The target is a TatD family hydrolase from bacteria, possibly shown here as just one domain. Proteins of this family typically use metal ions to cut their substrates, often DNA.

Target sequence: MERVLELADEYEQLYATIGWHPTEAGTYTDEVEAYLLEKLKHPKVVALGEIGLDYHWMTAPKEVQELVFRRQIQLSKDLNLPFVVHTRDALEDTYEIIK

The binder is a nanobody, a single antibody domain that usually grips its target through three loops, CDR1, CDR2 and CDR3. Its residues are numbered simply along the chain.

Starting binder sequence: QVQLQESGGGLVQAGGSLRLSCAVSGSDFYLAISDWYRQAPGKQRELVASLFFEDYTNYADSVKGRFTITRDNAKNTVYLQMNSLKPEDTAVYYCHAKMNLEDNFYDHFDYWGQGTQVTVSS

Here is the predicted structure of the unmutated complex.
């Protein structure tokens, strides 16, 4: 994350997306969320992503993934940023959350 | 350096209770996942309980309704309350944490305690 932002600052044509991937949902905390909120305000960050659900690897329980996805959707709304969706084996639940 | 120290193990009769504690010490960390694992003689280490963001919990089927994982953030301590203990619960119990260091949110580090013996007599 920090390296991506460093590159975006260094090169005029580079822009970044920042997000907490569903395969990492188990490591999401309030402190991670505060950090994301700070970094998403960076002028070269254009979207929140990739975020969503991954039921193939299931590295965290479905309920935790859904919570983290909804929290990041709320960040997207609060910052008026688009988000980029990752979904794997979870299409119906993904649709129900983003609709 | 981050260290995990379990305590609270011992010998208990079937039907009894124990509370295991896992004190997490060190500087500049954020706990992401807190787990308890156990390993009985001749068996592989198995996940017993996990604590996630917003106090979501997950338990092995064999302990649901009997074991409860909790955390005291002020003390940086994770607990496993074990009720209605059975001889099958006899094992070495390990605390495991996955955490971020305060200055590095990209990398997560896995830490294990040394283990505490729980023995349940019939």
């Amino acid at each position: 994350m920090e390296r991506v932002l460093e590159l975006a600052d260094e090169y005029e044509q580079l822009y970044a997306t920042i997000g907490w991937h569903p395969t990492e949902a188990g490591t999401y905390t309030d402190e991670v969320e505060a950090y994301l909120l700070e970094k998403l305000k960076h002028p070269k960050v254009v979207a929140l992503g990739e975020i969503g659900l991954d039921y193939h690897w299931m590295t965290a329980p479905k309920e935790v993934q859904e919570l983290v996805f909804r929290r990041q959707i709320q960040l997207s709304k609060d910052l008026n940023l688009p988000f980029v969706v990752h979904t794997r084996d979870a299409l119906e639940d993904t649709y129900e959350i983003i609709k | 350096q981050v260290q995990l120290q379990e305590s609270g193990g011992g010998l208990v009769q079937a039907g009894g209770s124990l509370r295991l504690s896992c004190a997490v010490s060190g500087s500049d960390f954020y706990l992401a996942i807190s787990d308890w694992y156990r390993q009985a003689p001749g068996k592989q280490r198995e996940l017993v309980a996990s604590l996630f963001f917003e106090d979501y919990t997950n338990y092995a089927d064999s302990v649901k309704g009997r074991f409860t994982i909790t955390r005291d953030n002020a003390k940086n301590t994770v607990y496993l309350q074990m009720n209605s203990l059975k001889p099958e619960d006899t094992a070495v119990y390990y605390c495991h944490a996955k955490m971020n260091l305060e200055d590095n949110f990209y990398d997560h580090f896995d830490y294990w305690g040394q283990g505490t013996q729980v023995t349940v007599s019939s």

The site is a surface patch on the target, part loop and part helix. The loops supply M1, W20, E24, G26, T27, Y28, T29 and P61; the helices supply E31, V32, Y35, E63, V64, L67, V68 and R71. So the patch offers greasy side chains, aromatic rings and charges of both signs. Which of these should a binder use?

Every structure and every effect on binding described here is a computed estimate, and none has been tested in the laboratory. For the starting binder, the modelling finds no placement on the target that can be trusted. Each step makes its swaps on the best design so far, and they are kept only if the new design is predicted to be better.

## Step 1: N58Y/N100Q

What happens when N58, in CDR2, becomes a large aromatic tyrosine, and N100, in CDR3, becomes glutamine, which has the same amide group on a longer arm?

Result: The pair is predicted to bind worse than the start, so the start remains the best design so far. Neither the old residues nor the new ones have a reliable modelled position, so there are no contacts to explain the drop, and the two swaps cannot be told apart.

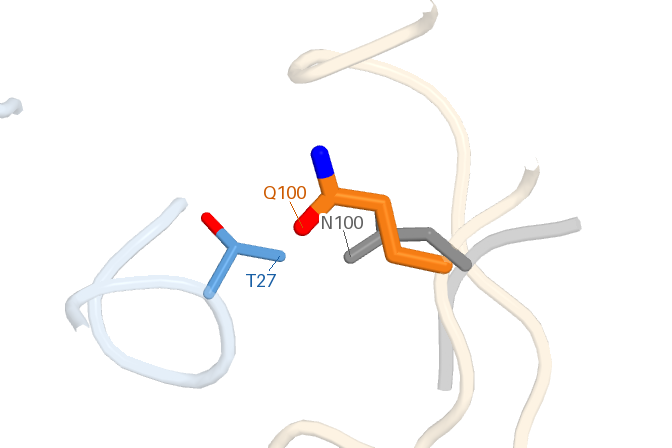
Close-up of N100Q near target residue T27, with the old side chain gray, the new one orange and the target blue; the old binder is laid onto the new pose. Each close-up shows one of several predicted models, with close polar atoms joined by dashes; the text follows the consensus of the predictions, so the two can differ.

## Step 2: Y30V/F53P/F105L

Three aromatic residues change at once, one in each loop. Y30 in CDR1 becomes valine, F53 in CDR2 becomes proline, and F105 in CDR3 becomes leucine. What does the binder do with less aromatic surface?

Result: The trio is expected to hurt, and the start stays in place. Again the model gives no dependable placement before or after, so the contacts say nothing about why. The verdict belongs to these three swaps together, on this particular background.

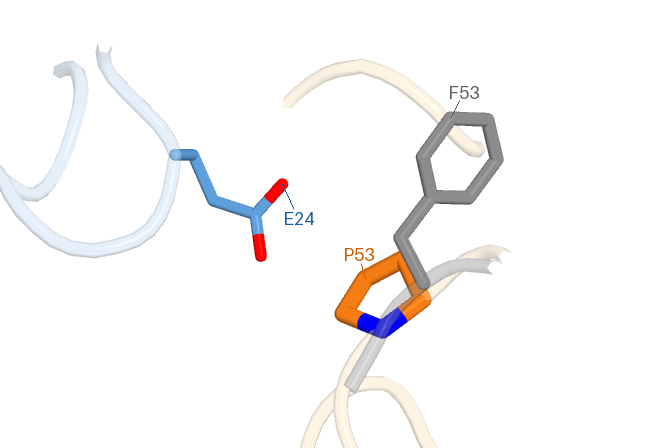
Close-up of F53P near target residue E24, with the old binder laid onto the new pose.

## Step 3: F52Y/E54L

Now two CDR2 residues change. F52 gains a hydroxyl group as tyrosine, and E54 gives up its negative charge to become leucine. How does the target respond?

Result: The modelled interaction gets stronger, and this becomes the best design so far. A trustworthy pose now appears: Y52 lies against target residues G26, P61 and V64, while L54 rests on L67. A likely reason is that leucine suits the greasy L67 better than a charged glutamate does, though the gain belongs to the pair.

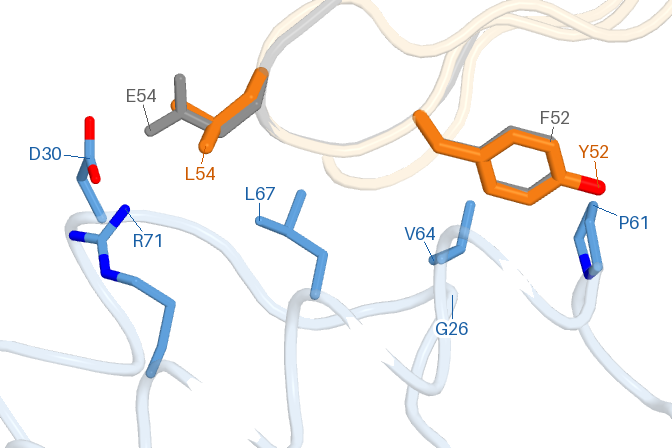
Close-up of F52Y/E54L with target residues G26, D30, P61, V64, L67 and R71.

## Step 4: Y52N/L54M

The same two positions change again. Y52 becomes asparagine, small and polar, and L54 becomes methionine, still greasy but more flexible. What follows?

Result: This design is predicted to bind far worse, so Y52 and L54 stay. Y52 had been covering G26, P61 and V64, and L54 had been touching L67; with the swaps, neither position has a reliable placement. Losing the broad aromatic ring at 52 is a plausible cause, but methionine changed alongside it.

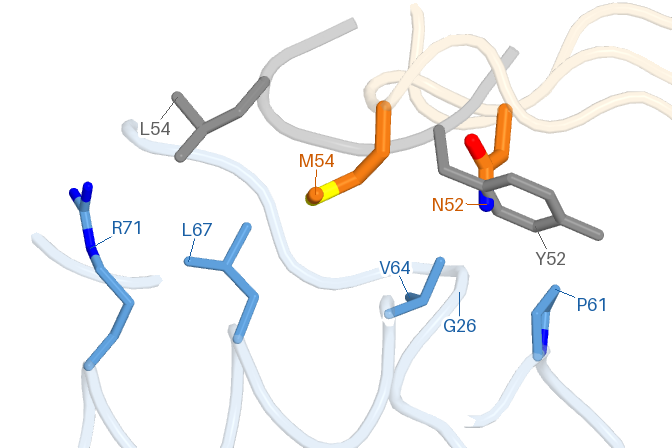
Close-up of Y52N/L54M with target residues G26, P61, V64, L67 and R71.

## Step 5: A32V/F53R

In CDR1, A32 grows slightly into valine. In CDR2, F53 trades its aromatic ring for the long, positively charged arm of arginine. Where does that leave the design?

Result: The modelled interaction gets much weaker, and the best design so far is unchanged. In that design A32 touches T27, and F53 spreads over Y28, T29, D30, L67 and R71. No dependable pose remains after the swaps. One inference is that a positive charge fits poorly where the target already has R71, but the valine could also contribute.

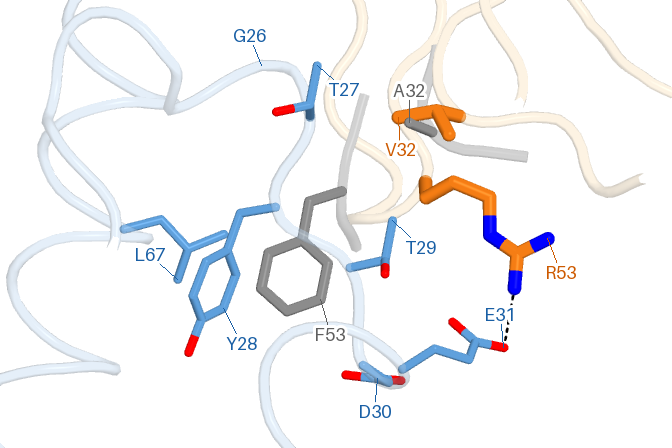
Close-up of A32V/F53R with target residues G26, T27, Y28, T29, D30, E31 and L67.

## Step 6: I33T/L54I

These are gentler swaps. I33, in CDR1, becomes the more polar threonine, and L54, in CDR2, becomes isoleucine, which has the same atoms branched differently. Does so little matter?

Result: It does; the pair is predicted to bind worse and is not kept. I33 had been resting on G26 and L54 on L67, and the new model gives no secure position for either replacement. Perhaps isoleucine's different shape fits L67 less well, but the contacts cannot say which swap is responsible.

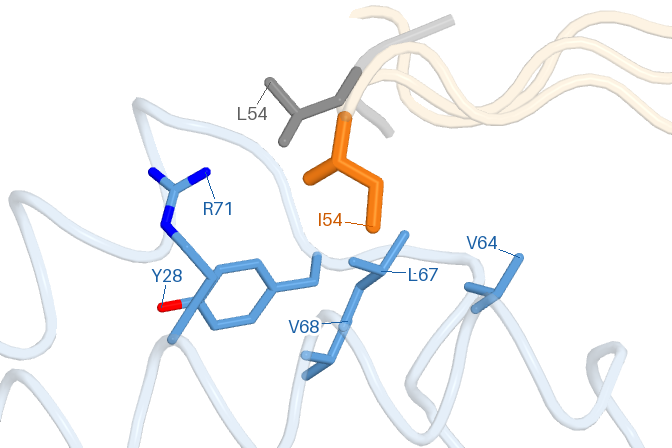
Close-up of L54I with target residues Y28, V64, L67, V68 and R71.

## Step 7: I33V/Y52F/Y56R

I33 in CDR1 shrinks to valine. In CDR2, Y52 loses its hydroxyl to become phenylalanine, and Y56 becomes a positively charged arginine. What is the net effect?

Result: The trio is predicted to bind about as well as before, so the earlier design stays. V33 shifts its contact from G26 to T27, and F52 keeps all of Y52's contacts: G26, P61 and V64. Y56 touched P61, E63 and V64 and hydrogen-bonded to E63; R56 drops P61 but forms a salt bridge with E63. That pairing of opposite charges may make up for the lost tyrosine.

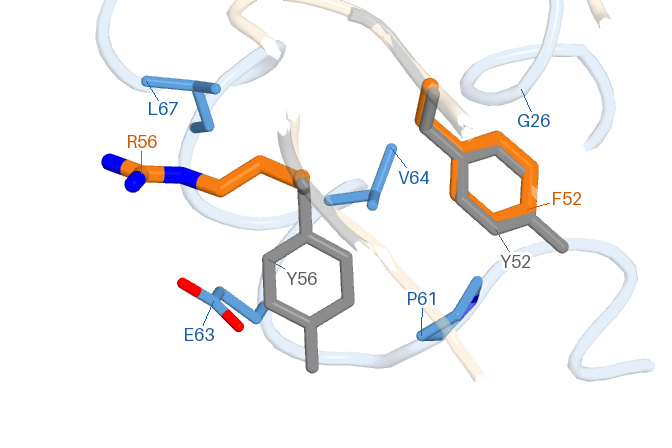
Close-up of Y52F/Y56R with target residues G26, P61, E63, V64 and L67.

## Step 8: F53R/Y56H

Two CDR2 aromatics change. F53 becomes arginine, and Y56 becomes histidine, a smaller and more polar ring. What does the model make of it?

Result: This pair is expected to hurt badly, and it is set aside. F53's wide contact with Y28, T29, D30, L67 and R71 has no reliable replacement, nor does Y56's contact with P61, E63 and V64 or its hydrogen bond to E63. The result agrees with step 5, where F53R also appeared, but histidine's share remains unknown.

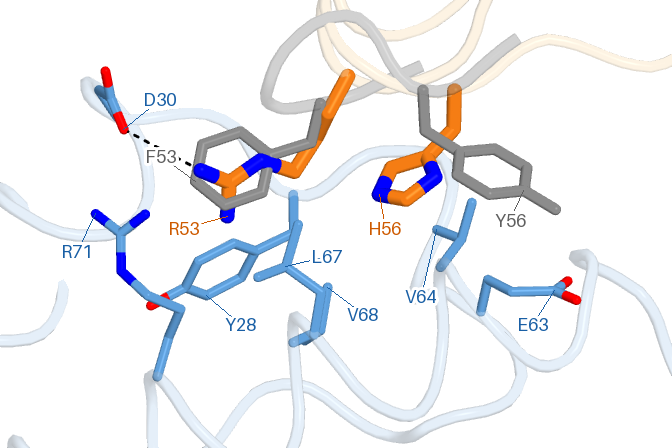
Close-up of F53R/Y56H with target residues Y28, D30, E63, V64, L67, V68 and R71.

## Step 9: Y30I/H108S

In CDR1, Y30 becomes isoleucine, greasy but not aromatic. In CDR3, H108 becomes serine, small and polar. Does the balance shift?

Result: Hardly; predicted binding is about the same, and the best design so far is kept. Y30 touched E31, while I30 touches both T29 and E31. H108 had been against W20 and T27, with a hydrogen bond to T27, and S108 has no lasting contact. The small gain at 30 may offset the loss at 108.

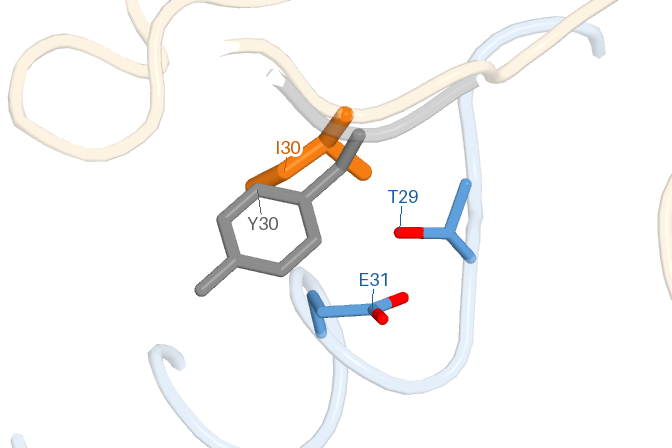
Close-up of Y30I with target residues T29 and E31.

## Step 10: Y52S/F53I

Neighbouring CDR2 aromatics both change, Y52 to tiny, polar serine and F53 to greasy, branched isoleucine. What becomes of the interface?

Result: The design is predicted to bind far worse, and both aromatics remain. Y52's contacts with G26, P61 and V64 and F53's with Y28, T29, D30, L67 and R71 have no trustworthy counterpart. Serine is probably too small to cover what the tyrosine ring covered, although the two swaps are not separated.

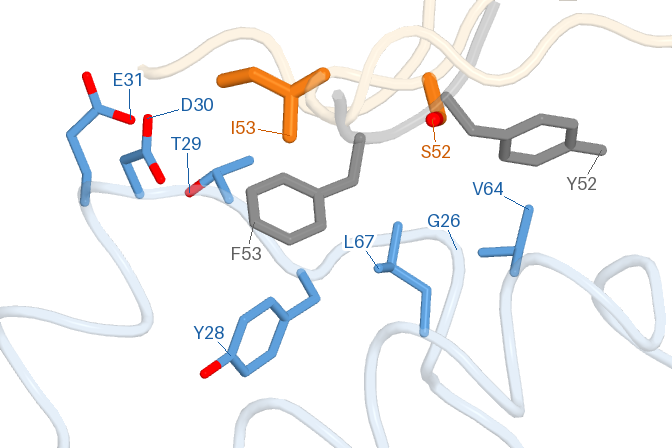
Close-up of Y52S/F53I with target residues G26, Y28, T29, D30, E31, V64 and L67, the variant laid onto the earlier design's pose.

## Step 11: L31I/F53I/L54F

Here every replacement is still greasy. L31 in CDR1 becomes isoleucine, and in CDR2 F53 becomes isoleucine while L54 becomes the bulkier phenylalanine. Is greasiness all that counts?

Result: Apparently not, since the trio is predicted to bind worse and is dropped. L31 only grazed T29, but F53 covered Y28, T29, D30, L67 and R71, and L54 sat on L67. None of the new residues has a dependable position. Shape seems to matter as well as greasiness, though no single swap can be blamed.

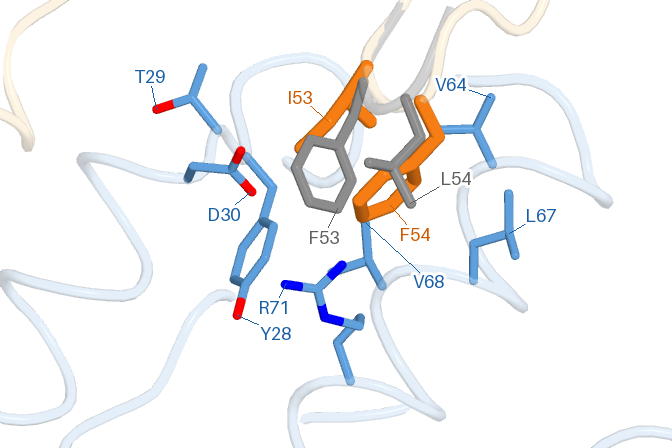
Close-up of F53I/L54F with target residues Y28, T29, D30, V64, L67, V68 and R71.

## Step 12: Y30H/H108S

Position 30 in CDR1 now goes from tyrosine to histidine, and H108 in CDR3 again becomes serine. Does a polar ring at 30 change the picture?

Result: Predicted binding stays level, so nothing is carried forward. H30 keeps the contact with E31 that Y30 had. S108 only just reaches T27, where H108 had touched W20 and T27 and hydrogen-bonded to T27. As in step 9, losing the histidine contacts brings no visible penalty, which suggests they contribute little.

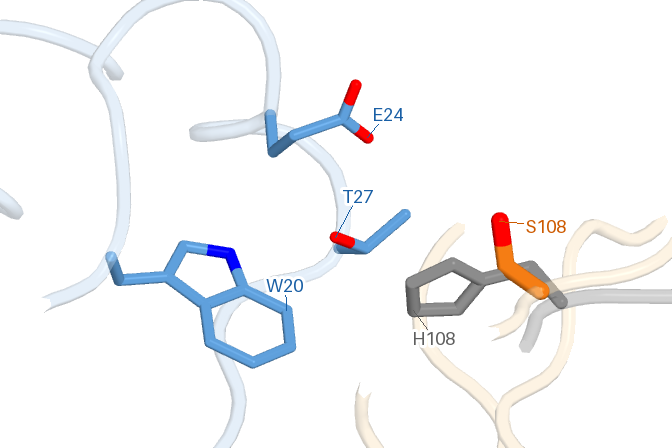
Close-up of H108S with target residues W20, E24 and T27.

## Step 13: F53P/F105L

Two swaps from step 2 return without the third, and on a different background. F53 in CDR2 becomes rigid proline, and F105 in CDR3 becomes leucine. What happens this time?

Result: The pair is expected to help and becomes the best design so far. P53 gives up D30, L67 and R71 but sits against G26, T27, Y28 and T29. L105 keeps V32 and Y35 and loses E31. Elsewhere, L54 adds R71, and Y106 hydrogen-bonds to the backbone of G19. Compact, rigid proline may suit the target's loop, but the swaps share the credit.

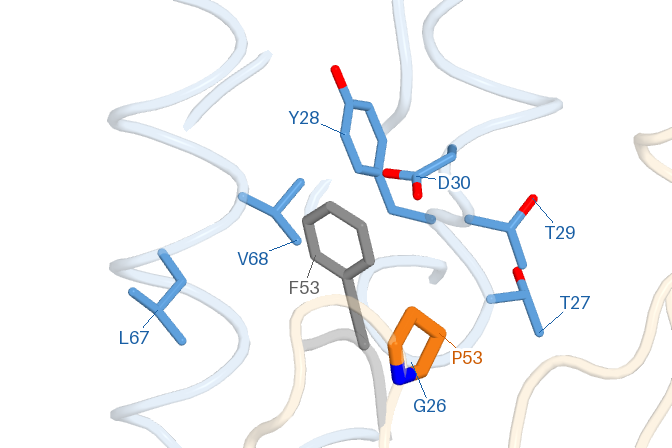
Close-up of F53P with target residues G26, T27, Y28, T29, D30, L67 and V68.

## Step 14: Y30V/N100L

Y30 in CDR1 becomes small, greasy valine, and N100 in CDR3 swaps its polar amide for the greasy side chain of leucine. How does the new best design take this?

Result: It is predicted to bind better still, and both swaps are kept. V30 touches T29 as well as E31. N100's hydrogen bond to T29 gives way to L100 packing against T27, and L105 regains E31. There are losses too: K98 leaves T27, and Y106 loses its bond to G19. Greasy contact may be worth more here than those polar links.

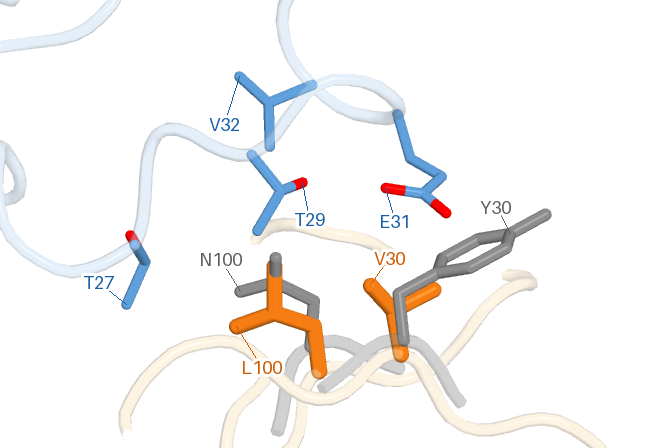
Close-up of Y30V/N100L with target residues T27, T29, E31 and V32.

## Step 15: L54Y/L100P

L54 in CDR2 becomes tyrosine, larger and able to hydrogen-bond, while L100 in CDR3 becomes proline. Do more contacts mean better binding?

Result: Not here; the pair is predicted to bind worse, and both leucines stay. L54 touched L67 and R71, whereas Y54 reaches Y28, T29, D30, L67 and R71 and hydrogen-bonds to D30, including its backbone. But P100 loses T27, V30 loses T29, P53 loses T27, and H108 loses a hydrogen bond to E24. The gains at 54 may simply cost too much elsewhere.

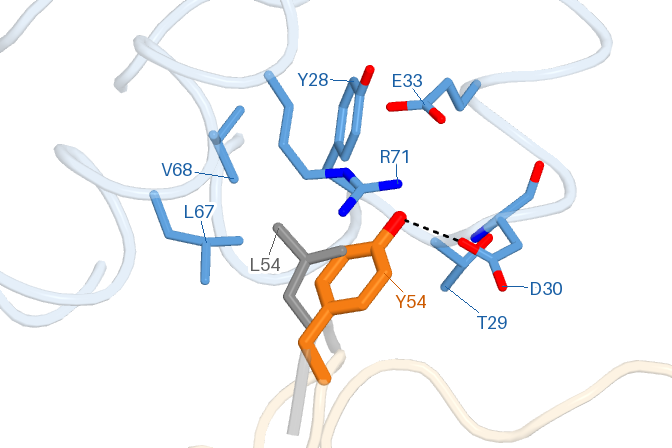
Close-up of L54Y with target residues Y28, T29, D30, E33, L67, V68 and R71.

## Step 16: L54E/Y106F

L54 in CDR2 becomes negatively charged glutamate, the residue the start had there. Y106 in CDR3 keeps its ring but loses its hydroxyl as phenylalanine. What is the outcome?

Result: The modelled interaction gets far weaker, and the swaps are rejected. L54 had been on L67 and R71, and Y106 on M1, W20 and Y35; neither replacement has a reliable position. A charge against greasy L67 is a reasonable suspect, even with R71 close by, but the step does not isolate it from Y106F.

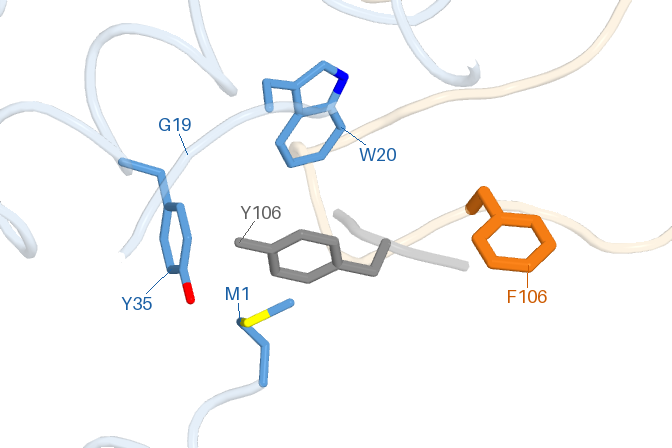
Close-up of Y106F with target residues M1, G19, W20 and Y35, the variant laid onto the earlier design's pose.

## Step 17: I33L/Y52H

I33 in CDR1 becomes leucine, a close relative, and Y52 in CDR2 becomes histidine, a smaller and more polar ring. Is any ring at 52 good enough?

Result: The design is predicted to bind far worse, so I33 and Y52 remain. L33 barely reaches G26, which I33 had packed against. H52 holds P61 and V64 but loses G26, and L54 picks up Y28. The smaller, more polar ring may cover the site less well, yet these modest contact changes do not fully explain so large a drop.

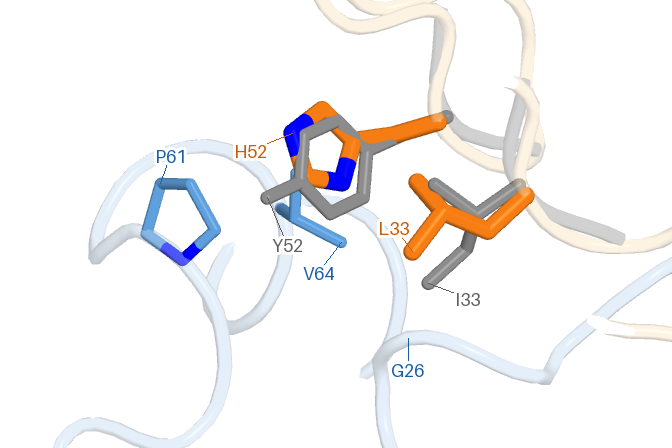
Close-up of I33L/Y52H with target residues G26, P61 and V64.

## Step 18: S34A/E102R/D103E

S34 in CDR1 becomes alanine. In CDR3, E102 flips from negative to positive as arginine, and D103 becomes glutamate, keeping its charge on a longer arm. What can residues with no steady contact do?

Result: The trio is expected to help, and it becomes the best design so far. R102 just grazes E31, and positions 34 and 103 still have no steady contact, while L54 loses R71. Swapping a negative charge for a positive one near E31 may ease repulsion, but the contacts explain little of the gain.

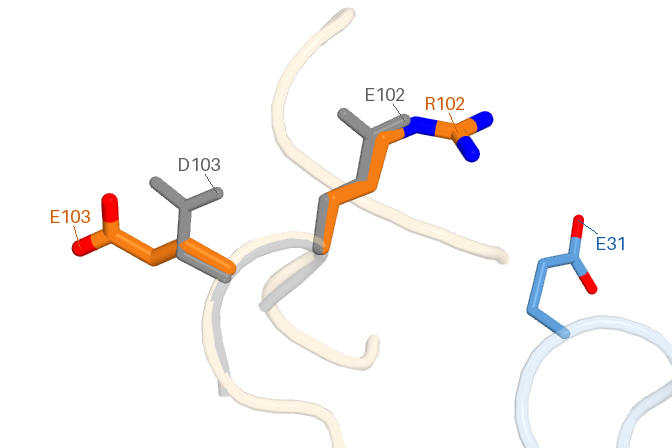
Close-up of E102R/D103E with target residue E31.

## Step 19: I33N/N58I/H108S

I33 in CDR1 becomes polar asparagine, N58 in CDR2 becomes greasy isoleucine, and H108 in CDR3 becomes serine. How do the three add up?

Result: Predicted binding is about the same, so the design from step 18 stays. N33 replaces I33's packing on G26 with a hydrogen bond to that residue's backbone, and I58 gains P61. S108 loses both T27 and the hydrogen bond to E24. Y56 moves from P61 to L67, and P53 loses T29. Gains and losses may roughly cancel.

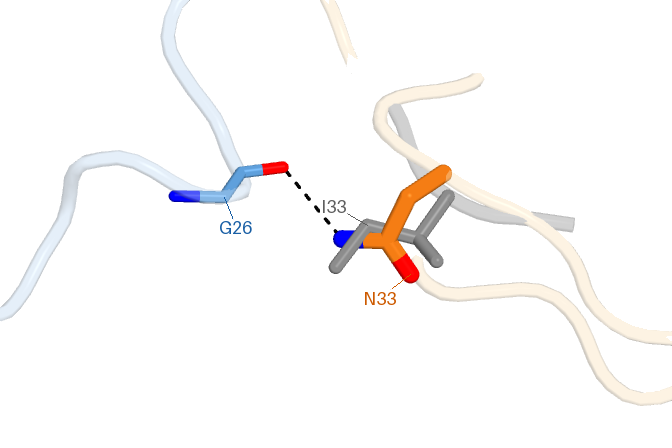
Close-up of I33N with target residue G26.

## The final design

The overall best is the design from step 18. It carries Y30V, S34A, F52Y, F53P, E54L, N100L, E102R, D103E and F105L, and it is predicted to bind far better than the start, with a pose the model now supports confidently.

Final binder sequence: QVQLQESGGGLVQAGGSLRLSCAVSGSDFVLAIADWYRQAPGKQRELVASLYPLDYTNYADSVKGRFTITRDNAKNTVYLQMNSLKPEDTAVYYCHAKMLLRENLYDHFDYWGQGTQVTVSS

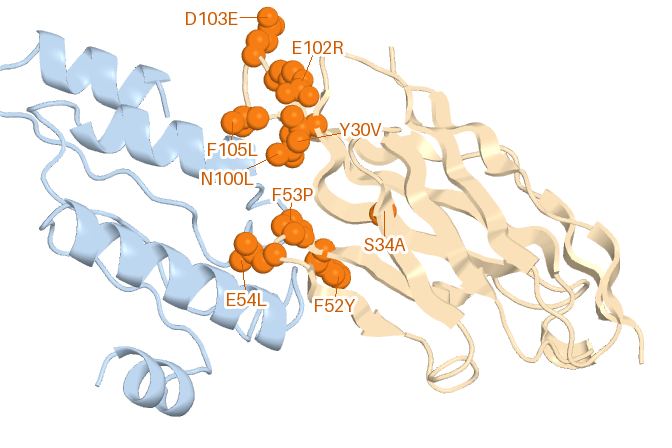
The whole final complex, with the target pale blue, the binder pale orange and the side chains that differ from the start shown as orange spheres.

## What this target wants from a binder

The predictions favor an interface centred on CDR2. Position 52 wants a large aromatic ring against P61 and V64: tyrosine serves, and phenylalanine held level, while asparagine, serine and histidine all appeared in designs that fell far behind. Position 54 favors leucine against L67. Methionine, isoleucine, phenylalanine, tyrosine and glutamate all came with losses, though never alone.

At 53, proline against the G26 to T29 loop is favored on the later background, despite its place in a losing trio at the outset. Arginine and isoleucine there went with losses. Position 56 works through E63, by tyrosine's hydrogen bond or arginine's salt bridge.

CDR3 adds greasy and aromatic contact: L100 on T27, L105 on E31, V32 and Y35, and Y106 on M1, W20 and Y35. In CDR1, small V30 and A32 touch the T27 to E31 stretch, and I33 meets G26, where valine and asparagine also held level. H108 looks dispensable, since serine appeared there only in designs that held level.

What should be avoided? Chiefly a charge at 53 or 54, and a small or polar side chain at 52. Because the swaps always came in groups, these remain leanings of the model, to be checked one residue at a time.